# A minibinder for a bacterial 7-methyl-GTP pyrophosphatase

The binder covers a patch of 7-methyl-GTP pyrophosphatase formed mainly by two helices and their adjoining loops. Small and hydrophobic side chains occupy the middle, with glutamates and arginines around the rim.

Target sequence: MPELILASTSPYRRQLLKGLGIEFQCVAPDVDEAAYQAEEIAPQQLAETLAFAKADAVAKQYPEAIIIGGDQLVSLDGEILGKPGNRENAIAQLTRMQGRTHELITEVCLLNPSGKPHRIADITCLSMREMLAEEISRYVDYEQPFDCAGSYKIESAGISLFEKIETEDFTAITGLPLMKLSKELISLGINIPNH

Starting binder: SRRAALIKLLEQIEEGSDDEVYEHVAFALLQARSDGDYRNILRFLERQIGEDLAEDDDPDDEEYERLLGRLRARVEERLRR

Computed backbone of the complex, before any changes:
């Protein structure tokens, strides 16, 4: 069986993939993501391009391995929302997002050295409830989501911000669309779980 | 109405209010880039002050857009001080 490699340093993606009961290695992709964001490119296309770039960078080091690369972006009406970095920006992001629906775009590239690359995508639509100013401040001061794109953590108190979440695969929200990913891995001969 | 809410907002920002509502509006306006952002920020403000939203009231004239531009400019000027 070819070696399976996750081209990511995300502990969330590692834990998701580990939960499938399979063996794999994690390797950090050496990709300058900022260089890609300087282009005028639609958010989903950017995420797809970055997912491939990450997988490709690792594939160059491990040419006989199956490589999983991924990228995830928060998009509000076509604008990519990054990490706020501080309280002022987190409040600003949430004030702009409340009462609106934004997209969480998850793209995965599965590279197989003996076959064509395979693209896996999920778009989750998240509808944030209308909020009072003090609700936003209270959440930000509690969660301190300064390293979280969109200024929320769904896995913690951030779930309380939403009135509706629409997805085909809830694991995509955490970082990997495991339903489609496991189907593709099985088609490559990987038993899931392996034992 | 929306015009009344905008006038109140401009007056509060001019006076340098520390009110949490105006702080949130100020921070959001510094990030705002699209008409959708501005409309949402104004709807957010209207909800905080209890003003009823006008039915099907999309900004559709240059006066409304000018008022939004003035709001953004005044917030940016205030925060630079």
């Amino acid at each position: 069986m070819p070696e399976l490699i996750l081209a990511s340093t995300s502990p969330y993606r590692r834990q998701l993939l580990k939960g499938l009961g399979i063996e794999f290695q994690c390797v950090a992709p050496d990709v300058d993501e900022a260089a890609y964001q300087a282009e005028e490119i639609a958010p989903q296309q950017l995420a797809e391009t970055l997912a491939f770039a990450k997988a490709d960078a690792v594939a160059k080091q491990y040419p006989e391995a199956i490589i999983i690369g991924g990228d995830q972006l928060v998009s509000l009406d076509g604008e990519i929302l990054g990490k706020p970095g501080n309280r002022e920006n987190a409040i600003a992001q949430l004030t702009r997002m409340q009462g609106r629906t934004h997209e969480l775009i998850t793209e995965v590239c599965l590279l197989n050295p003996s076959g064509k690359p395979h693209r896996i995508a999920d778009i989750t639509c998240l509808s944030m409830r209308e909020m009072l100013a003090e609700e936003i401040s209270r959440y930000v001061d509690y969660e301190q989501p300064f390293d979280c794109a969109g200024s929320y953590k769904i896995e913690s108190a951030g779930i309380s911000l939403f009135e509706k979440i629409e997805t085909e695969d809830f694991t995509a929200i955490t970082g990997l669309p495991l339903m489609k990913l496991s189907k593709e891995l099985i088609s490559l001969g990987i038993n899931i779980p392996n034992h | 109405s929306r015009r009344a809410a905008l006038i109140k907002l401009l007056e509060q920002i001019e006076e340098g209010s520390d009110d949490e509502v105006y702080e949130h509006v100020a921070f959001a306006l510094l990030q705002a880039r699209s008409d959708g952002d501005y409309r949402n920020i104004l709807r957010f403000l209207e909800r905080q002050i209890g003003e009823d939203l006008a039915e099907d009231d999309d900004p559709d004239d240059e006066e409304y857009e000018r008022l939004l531009g003035r709001l953004r400019a005044r917030v940016e000027e205030r925060l630079r001080r």

The starting binder presents its second and third helices to this surface. All structures and binding changes here are computed, not observed. Each design is made from, and compared with, the best so far, called the template. Substitutions are always in the binder.

## Design 1

Q: What does F to M at position 44 do?

A: Predicted affinity decreases. The F44 ring, on helix 3, rests against target T95, Q98, A133 and I136, while methionine reaches only T95 and A133. A broad ring probably fills this spot better than a narrow, flexible chain. F44 stays.

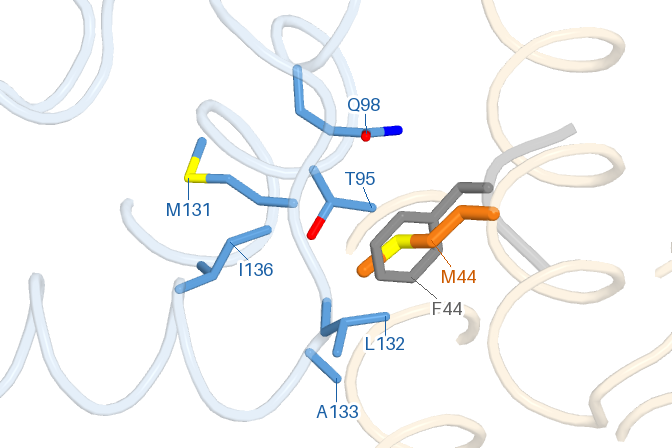
F to M at position 44, with the old side chain gray, the new one orange and target residues, including T95, Q98, A133 and I136, blue. In every panel, a dashed line is a polar contact in that particular model; some don't hold up in repeat predictions, and the text doesn't count them.

## Design 2

Q: What follows from A to S at position 28 with R to A at position 33?

A: Predicted affinity decreases sharply, and no reliable binding arrangement emerges. In the template, A28 on helix 2 lies against target T95, and loop residue R33 grazes target E79. A hydroxyl in a snug spot or the lost positive charge could be responsible. Neither substitution is kept.

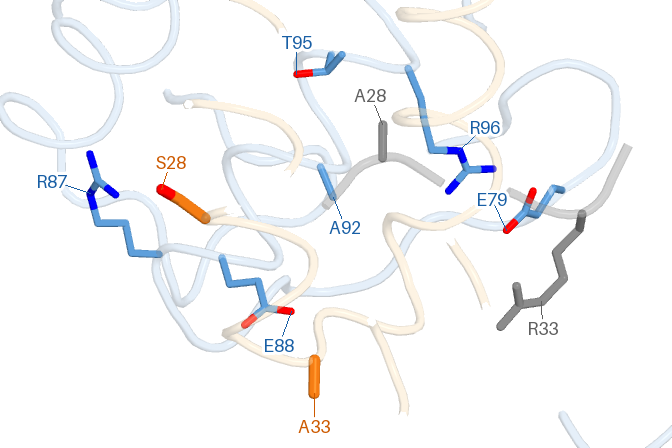
The substitutions at positions 28 and 33, overlaid on the template's pose near target E79 and T95.

## Design 3

Q: How does F to S at position 27 fare?

A: There is a large decrease in predicted affinity, and the binder's placement becomes uncertain. F27, on helix 2, covers target E88, I91 and A92. Small, polar serine presumably cannot replace that nonpolar surface, so F27 remains.

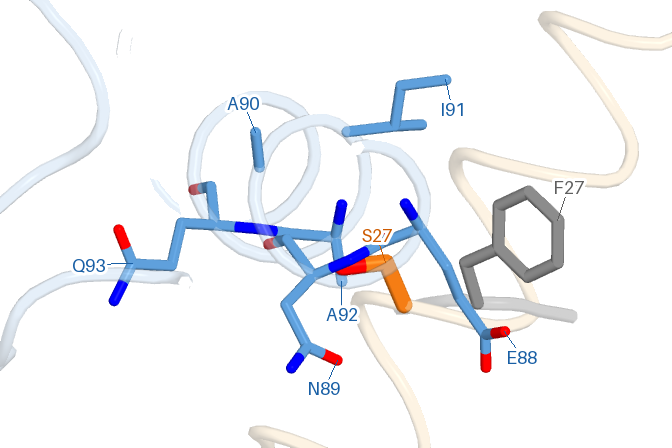
F to S at position 27, overlaid on the template's pose near target E88, I91 and A92.

## Design 4

Q: What about A to M at position 28 with R to L at position 47?

A: Predicted affinity decreases greatly, leaving no dependable model of the complex. R47, on helix 3, hydrogen-bonds to target Q98 and forms a salt bridge with target E130; leucine can do neither. Methionine might also crowd target T95. The two effects cannot be separated, and both substitutions are dropped.

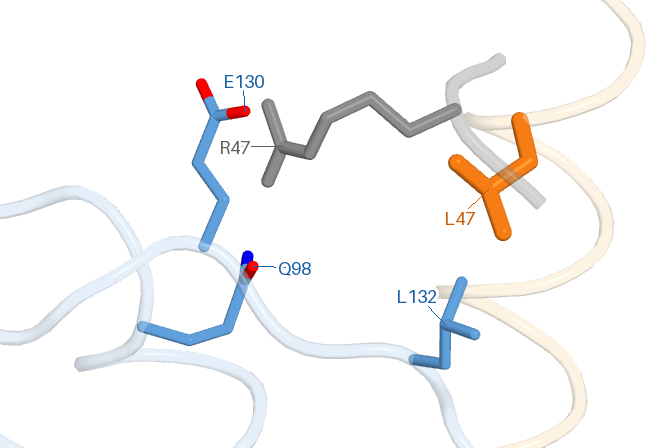
R to L at position 47, overlaid on the template's pose near target Q98, E130 and L132.

## Design 5

Q: What comes of E to L at position 20 with Q to L at position 31?

A: The pair decreases predicted affinity steeply, and the binding mode is unresolved. On helix 2, E20 hydrogen-bonds to target S137, and Q31 to target R96 and the N89 backbone. Leucine side chains cannot make these bonds, so either loss could matter. The template stands.

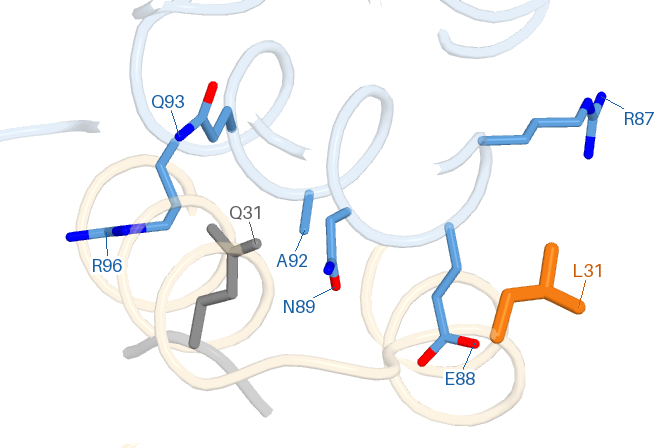
Q to L at position 31, overlaid on the template's pose near target N89, A92 and R96.

## Design 6

Q: What happens with E to L at position 23 and H to F at position 24?

A: Predicted affinity decreases markedly, with no trustworthy placement. Binder E23 only brushes target R87, but H24 nestles against target I91, A133 and I136, hydrogen-bonding to S137 and the A133 backbone. Phenylalanine offers a ring without polar atoms, a plausible cause, though position 23 may contribute. Both are discarded.

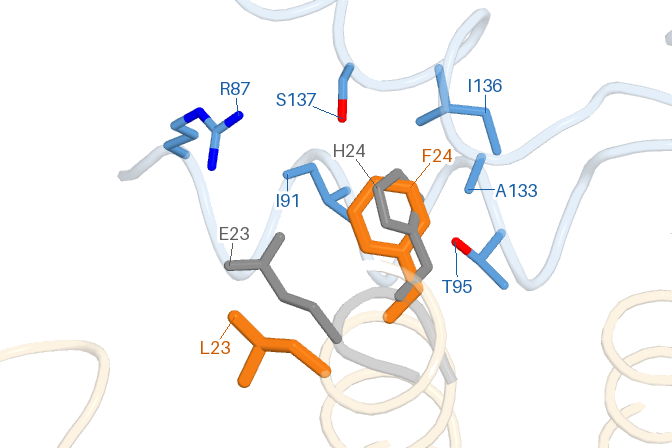
The substitutions at positions 23 and 24, with target R87, I91, A133 and S137.

## Design 7

Q: What is the effect of E to N at position 23 with A to M at position 32?

A: Again predicted affinity decreases sharply, and the model cannot settle on an arrangement. Binder E23 and loop residue A32 only skim target R87 and R96, respectively, so their contacts explain little. Neither substitution goes forward.

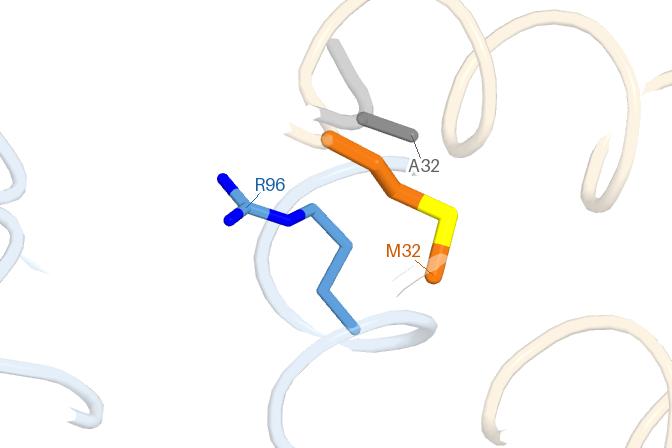
A to M at position 32, with target R96.

## Design 8

Q: How do H to N at position 24 and L to R at position 79 fare together?

A: Predicted affinity increases. On helix 4, where leucine had no lasting contact, binder R79 forms a salt bridge with target E88. Binder R33 also pairs with target E79. Meanwhile N24 touches only target I91, losing histidine's hydrogen bonds, and binder E20 leaves target A133. The new charge pairs may explain the gain. This becomes the template.

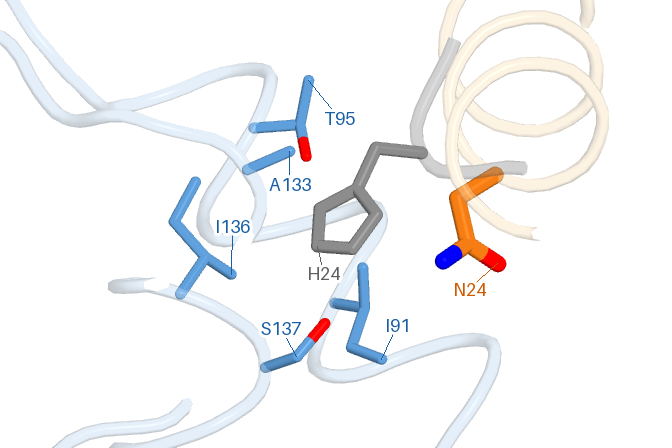
H to N at position 24, with target I91, A133, I136 and S137.

## Design 9

Q: What does the reversal, N to H at position 24, do?

A: Predicted affinity is essentially unchanged. Histidine regains target A133, I136 and both hydrogen bonds, and binder E20 returns to A133, yet these contacts bring no advantage. This design differs from the start only by R79, which points to that arginine as the source of the previous gain. The template keeps N24.

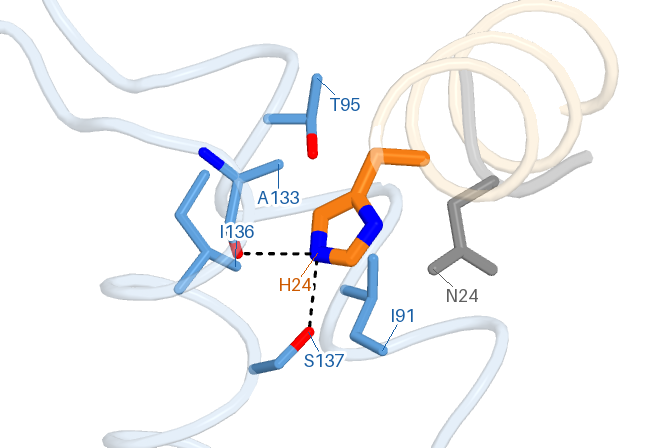
N to H at position 24, with target I91, A133, I136 and S137.

## Design 10

Q: What results from E to K at position 20 with R to Q at position 47?

A: Predicted affinity decreases. In this template, E20 forms a salt bridge with target R87; lysine puts a positive charge there instead, although it touches target A133, E134 and S137. Q47 gives up arginine's bonds to target Q98 and E130, scarcely reaching the latter. Binder D37 gains contact with target R96, but N40 and F44 slip from target Q98 and L132. Either lost charge pair could be to blame, and neither substitution stays.

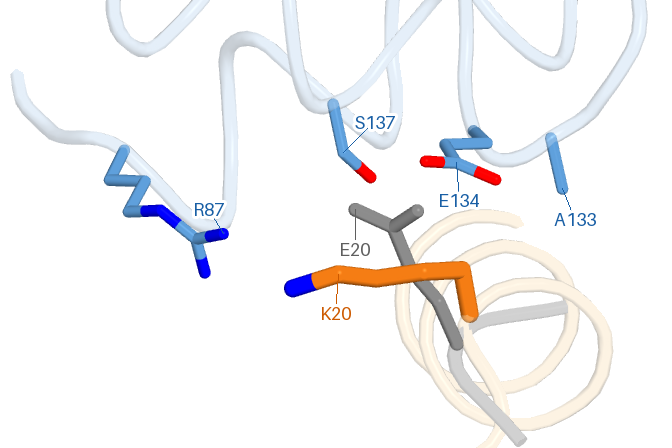
E to K at position 20, with the old binder overlaid on the new pose near target R87, A133, E134 and S137.

## Design 11

Q: How does F to K at position 27 compare?

A: It decreases predicted affinity. Lysine still leans on target E88, without forming a salt bridge, and loses target A92. Together with the serine result, this suggests that the position needs broad nonpolar coverage. F27 is retained.

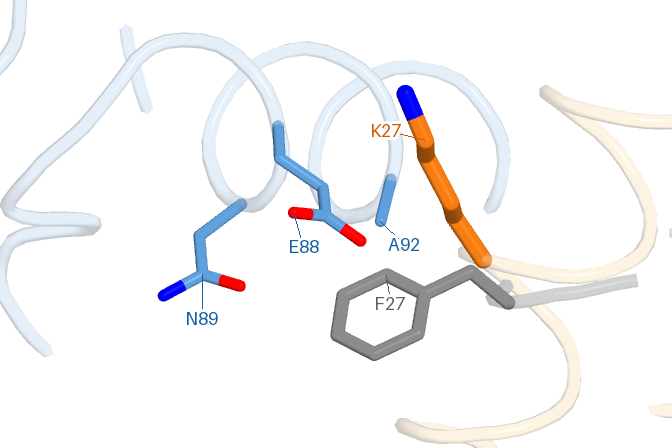
F to K at position 27, with target E88, N89 and A92.

## Design 12

Q: What about N to H at position 24 with I to V at position 49?

A: Predicted affinity holds about level. Histidine again restores its hydrogen bonds to target A133 and S137 without evident benefit. At position 49, on helix 3, neither residue consistently meets the target, and the shorter one appears tolerated. The template is unchanged.

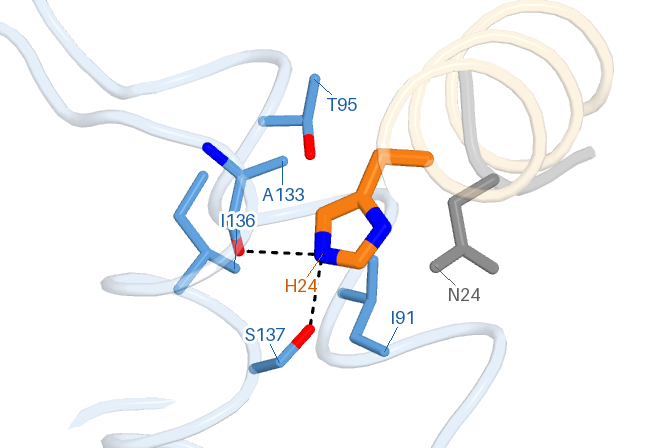
N to H at position 24, with target I91, T95, A133 and S137.

## Design 13

Q: What follows from D to L at position 37 with R to K at position 47?

A: A large decrease in predicted affinity follows, with no credible bound arrangement. Although near the similarly charged target E79, binder D37 on helix 3 forms salt bridges with target R96 and R100, which leucine cannot. K47 stays positive but may not reproduce arginine's bonds to target Q98 and E130. The cause is ambiguous, and both are dropped.

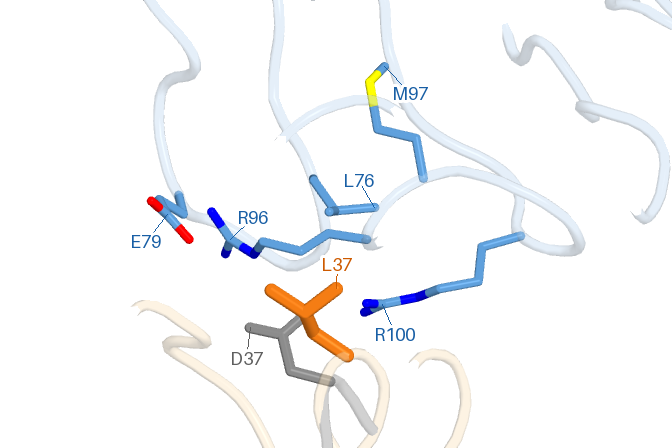
D to L at position 37, overlaid on the template's pose near target E79, R96 and R100.

## Design 14

Q: What do N to F at position 24 and Q to W at position 48 do?

A: Predicted affinity decreases greatly, and the binder's position is uncertain. Binder N24 touches target I91, while Q48, on helix 3, lies against target L132 and hydrogen-bonds to the A133 backbone. Either bulky ring might crowd this region. Neither is kept.

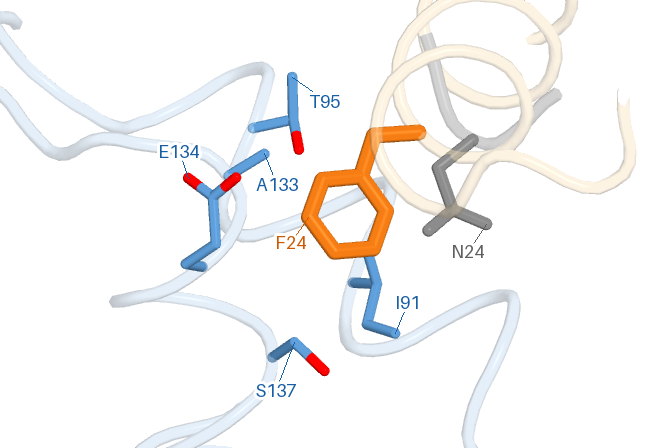
N to F at position 24, with target I91, A133 and S137.

## Design 15

Q: How do I to Q at position 41 and Q to L at position 48 fare?

A: Together they decrease predicted affinity sharply, leaving the complex ill-defined. I41, on helix 3, rests against target R96, and glutamine makes that contact more polar. L48 lacks the amide that bonds to the target's A133 backbone. Either change could be costly, so the template stands.

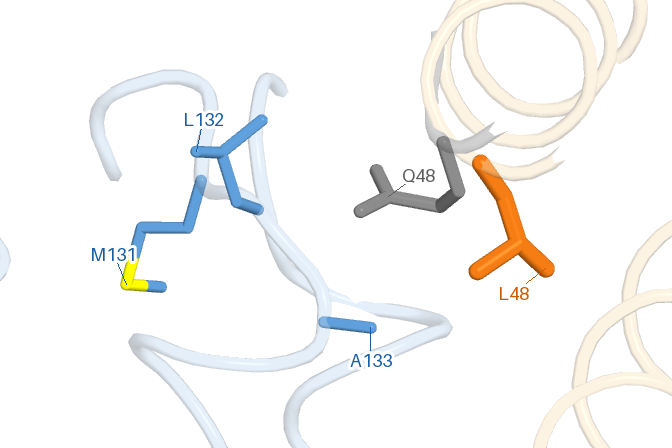
Q to L at position 48, with target M131, L132 and A133.

## Design 16

Q: What is the effect of S to M at position 17?

A: Predicted affinity increases greatly. Neither residue at this loop position makes a lasting target contact. Elsewhere, binder Q31 now rests against target Q93, and D37 against target R96. Methionine may subtly adjust how the binder sits, but the contacts do not explain a gain this large. M17 is kept.

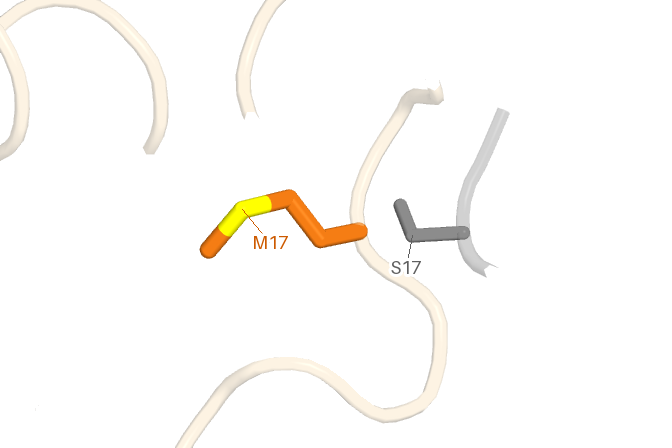
S to M at position 17, with the old binder overlaid on the new pose and no target residue near enough to draw.

## What this target wants from a binder

Design 16 is the best overall, carrying M17, N24 and R79. Its predicted affinity is far above that of the start, and its interface is modelled with confidence.

Final binder: SRRAALIKLLEQIEEGMDDEVYENVAFALLQARSDGDYRNILRFLERQIGEDLAEDDDPDDEEYERLLGRLRARVEERRRR

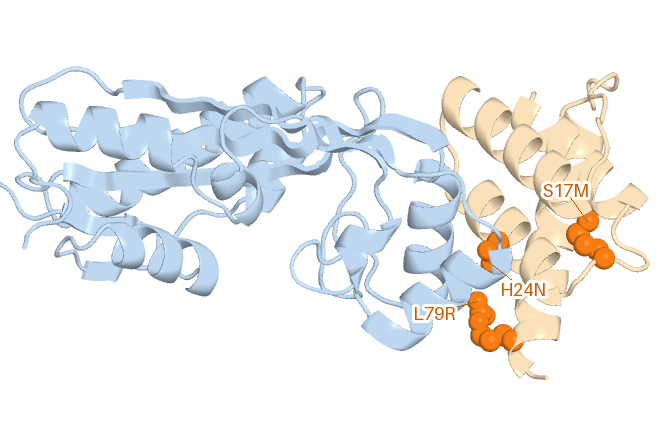
The final complex, with the target pale blue, the binder pale orange and side chains that differ from the start as orange spheres.

The predictions favor aromatic rings at binder positions 27 and 44, covering target I91 and A92, and T95, A133 and I136, respectively. Position 24 accepts histidine or asparagine; in the final model, N24 also hydrogen-bonds to target S137 and the A133 backbone.

Around this center, they favor complementary charges: binder R79 with target E88, R33 with E79, R47 with E130, and D37 with R96 and R100. The amides of binder Q31, N40 and Q48 bond to the target backbone, and small A28 fits against target T95. Methionine is favored at position 17, apparently indirectly.

The clearest changes to avoid are those tried alone: serine or lysine at position 27 and methionine at 44. Hydrophobic replacements at polar positions 20, 24, 31, 37, 47 and 48 also accompany large predicted losses, but each came with a second substitution, so their individual costs are unknown.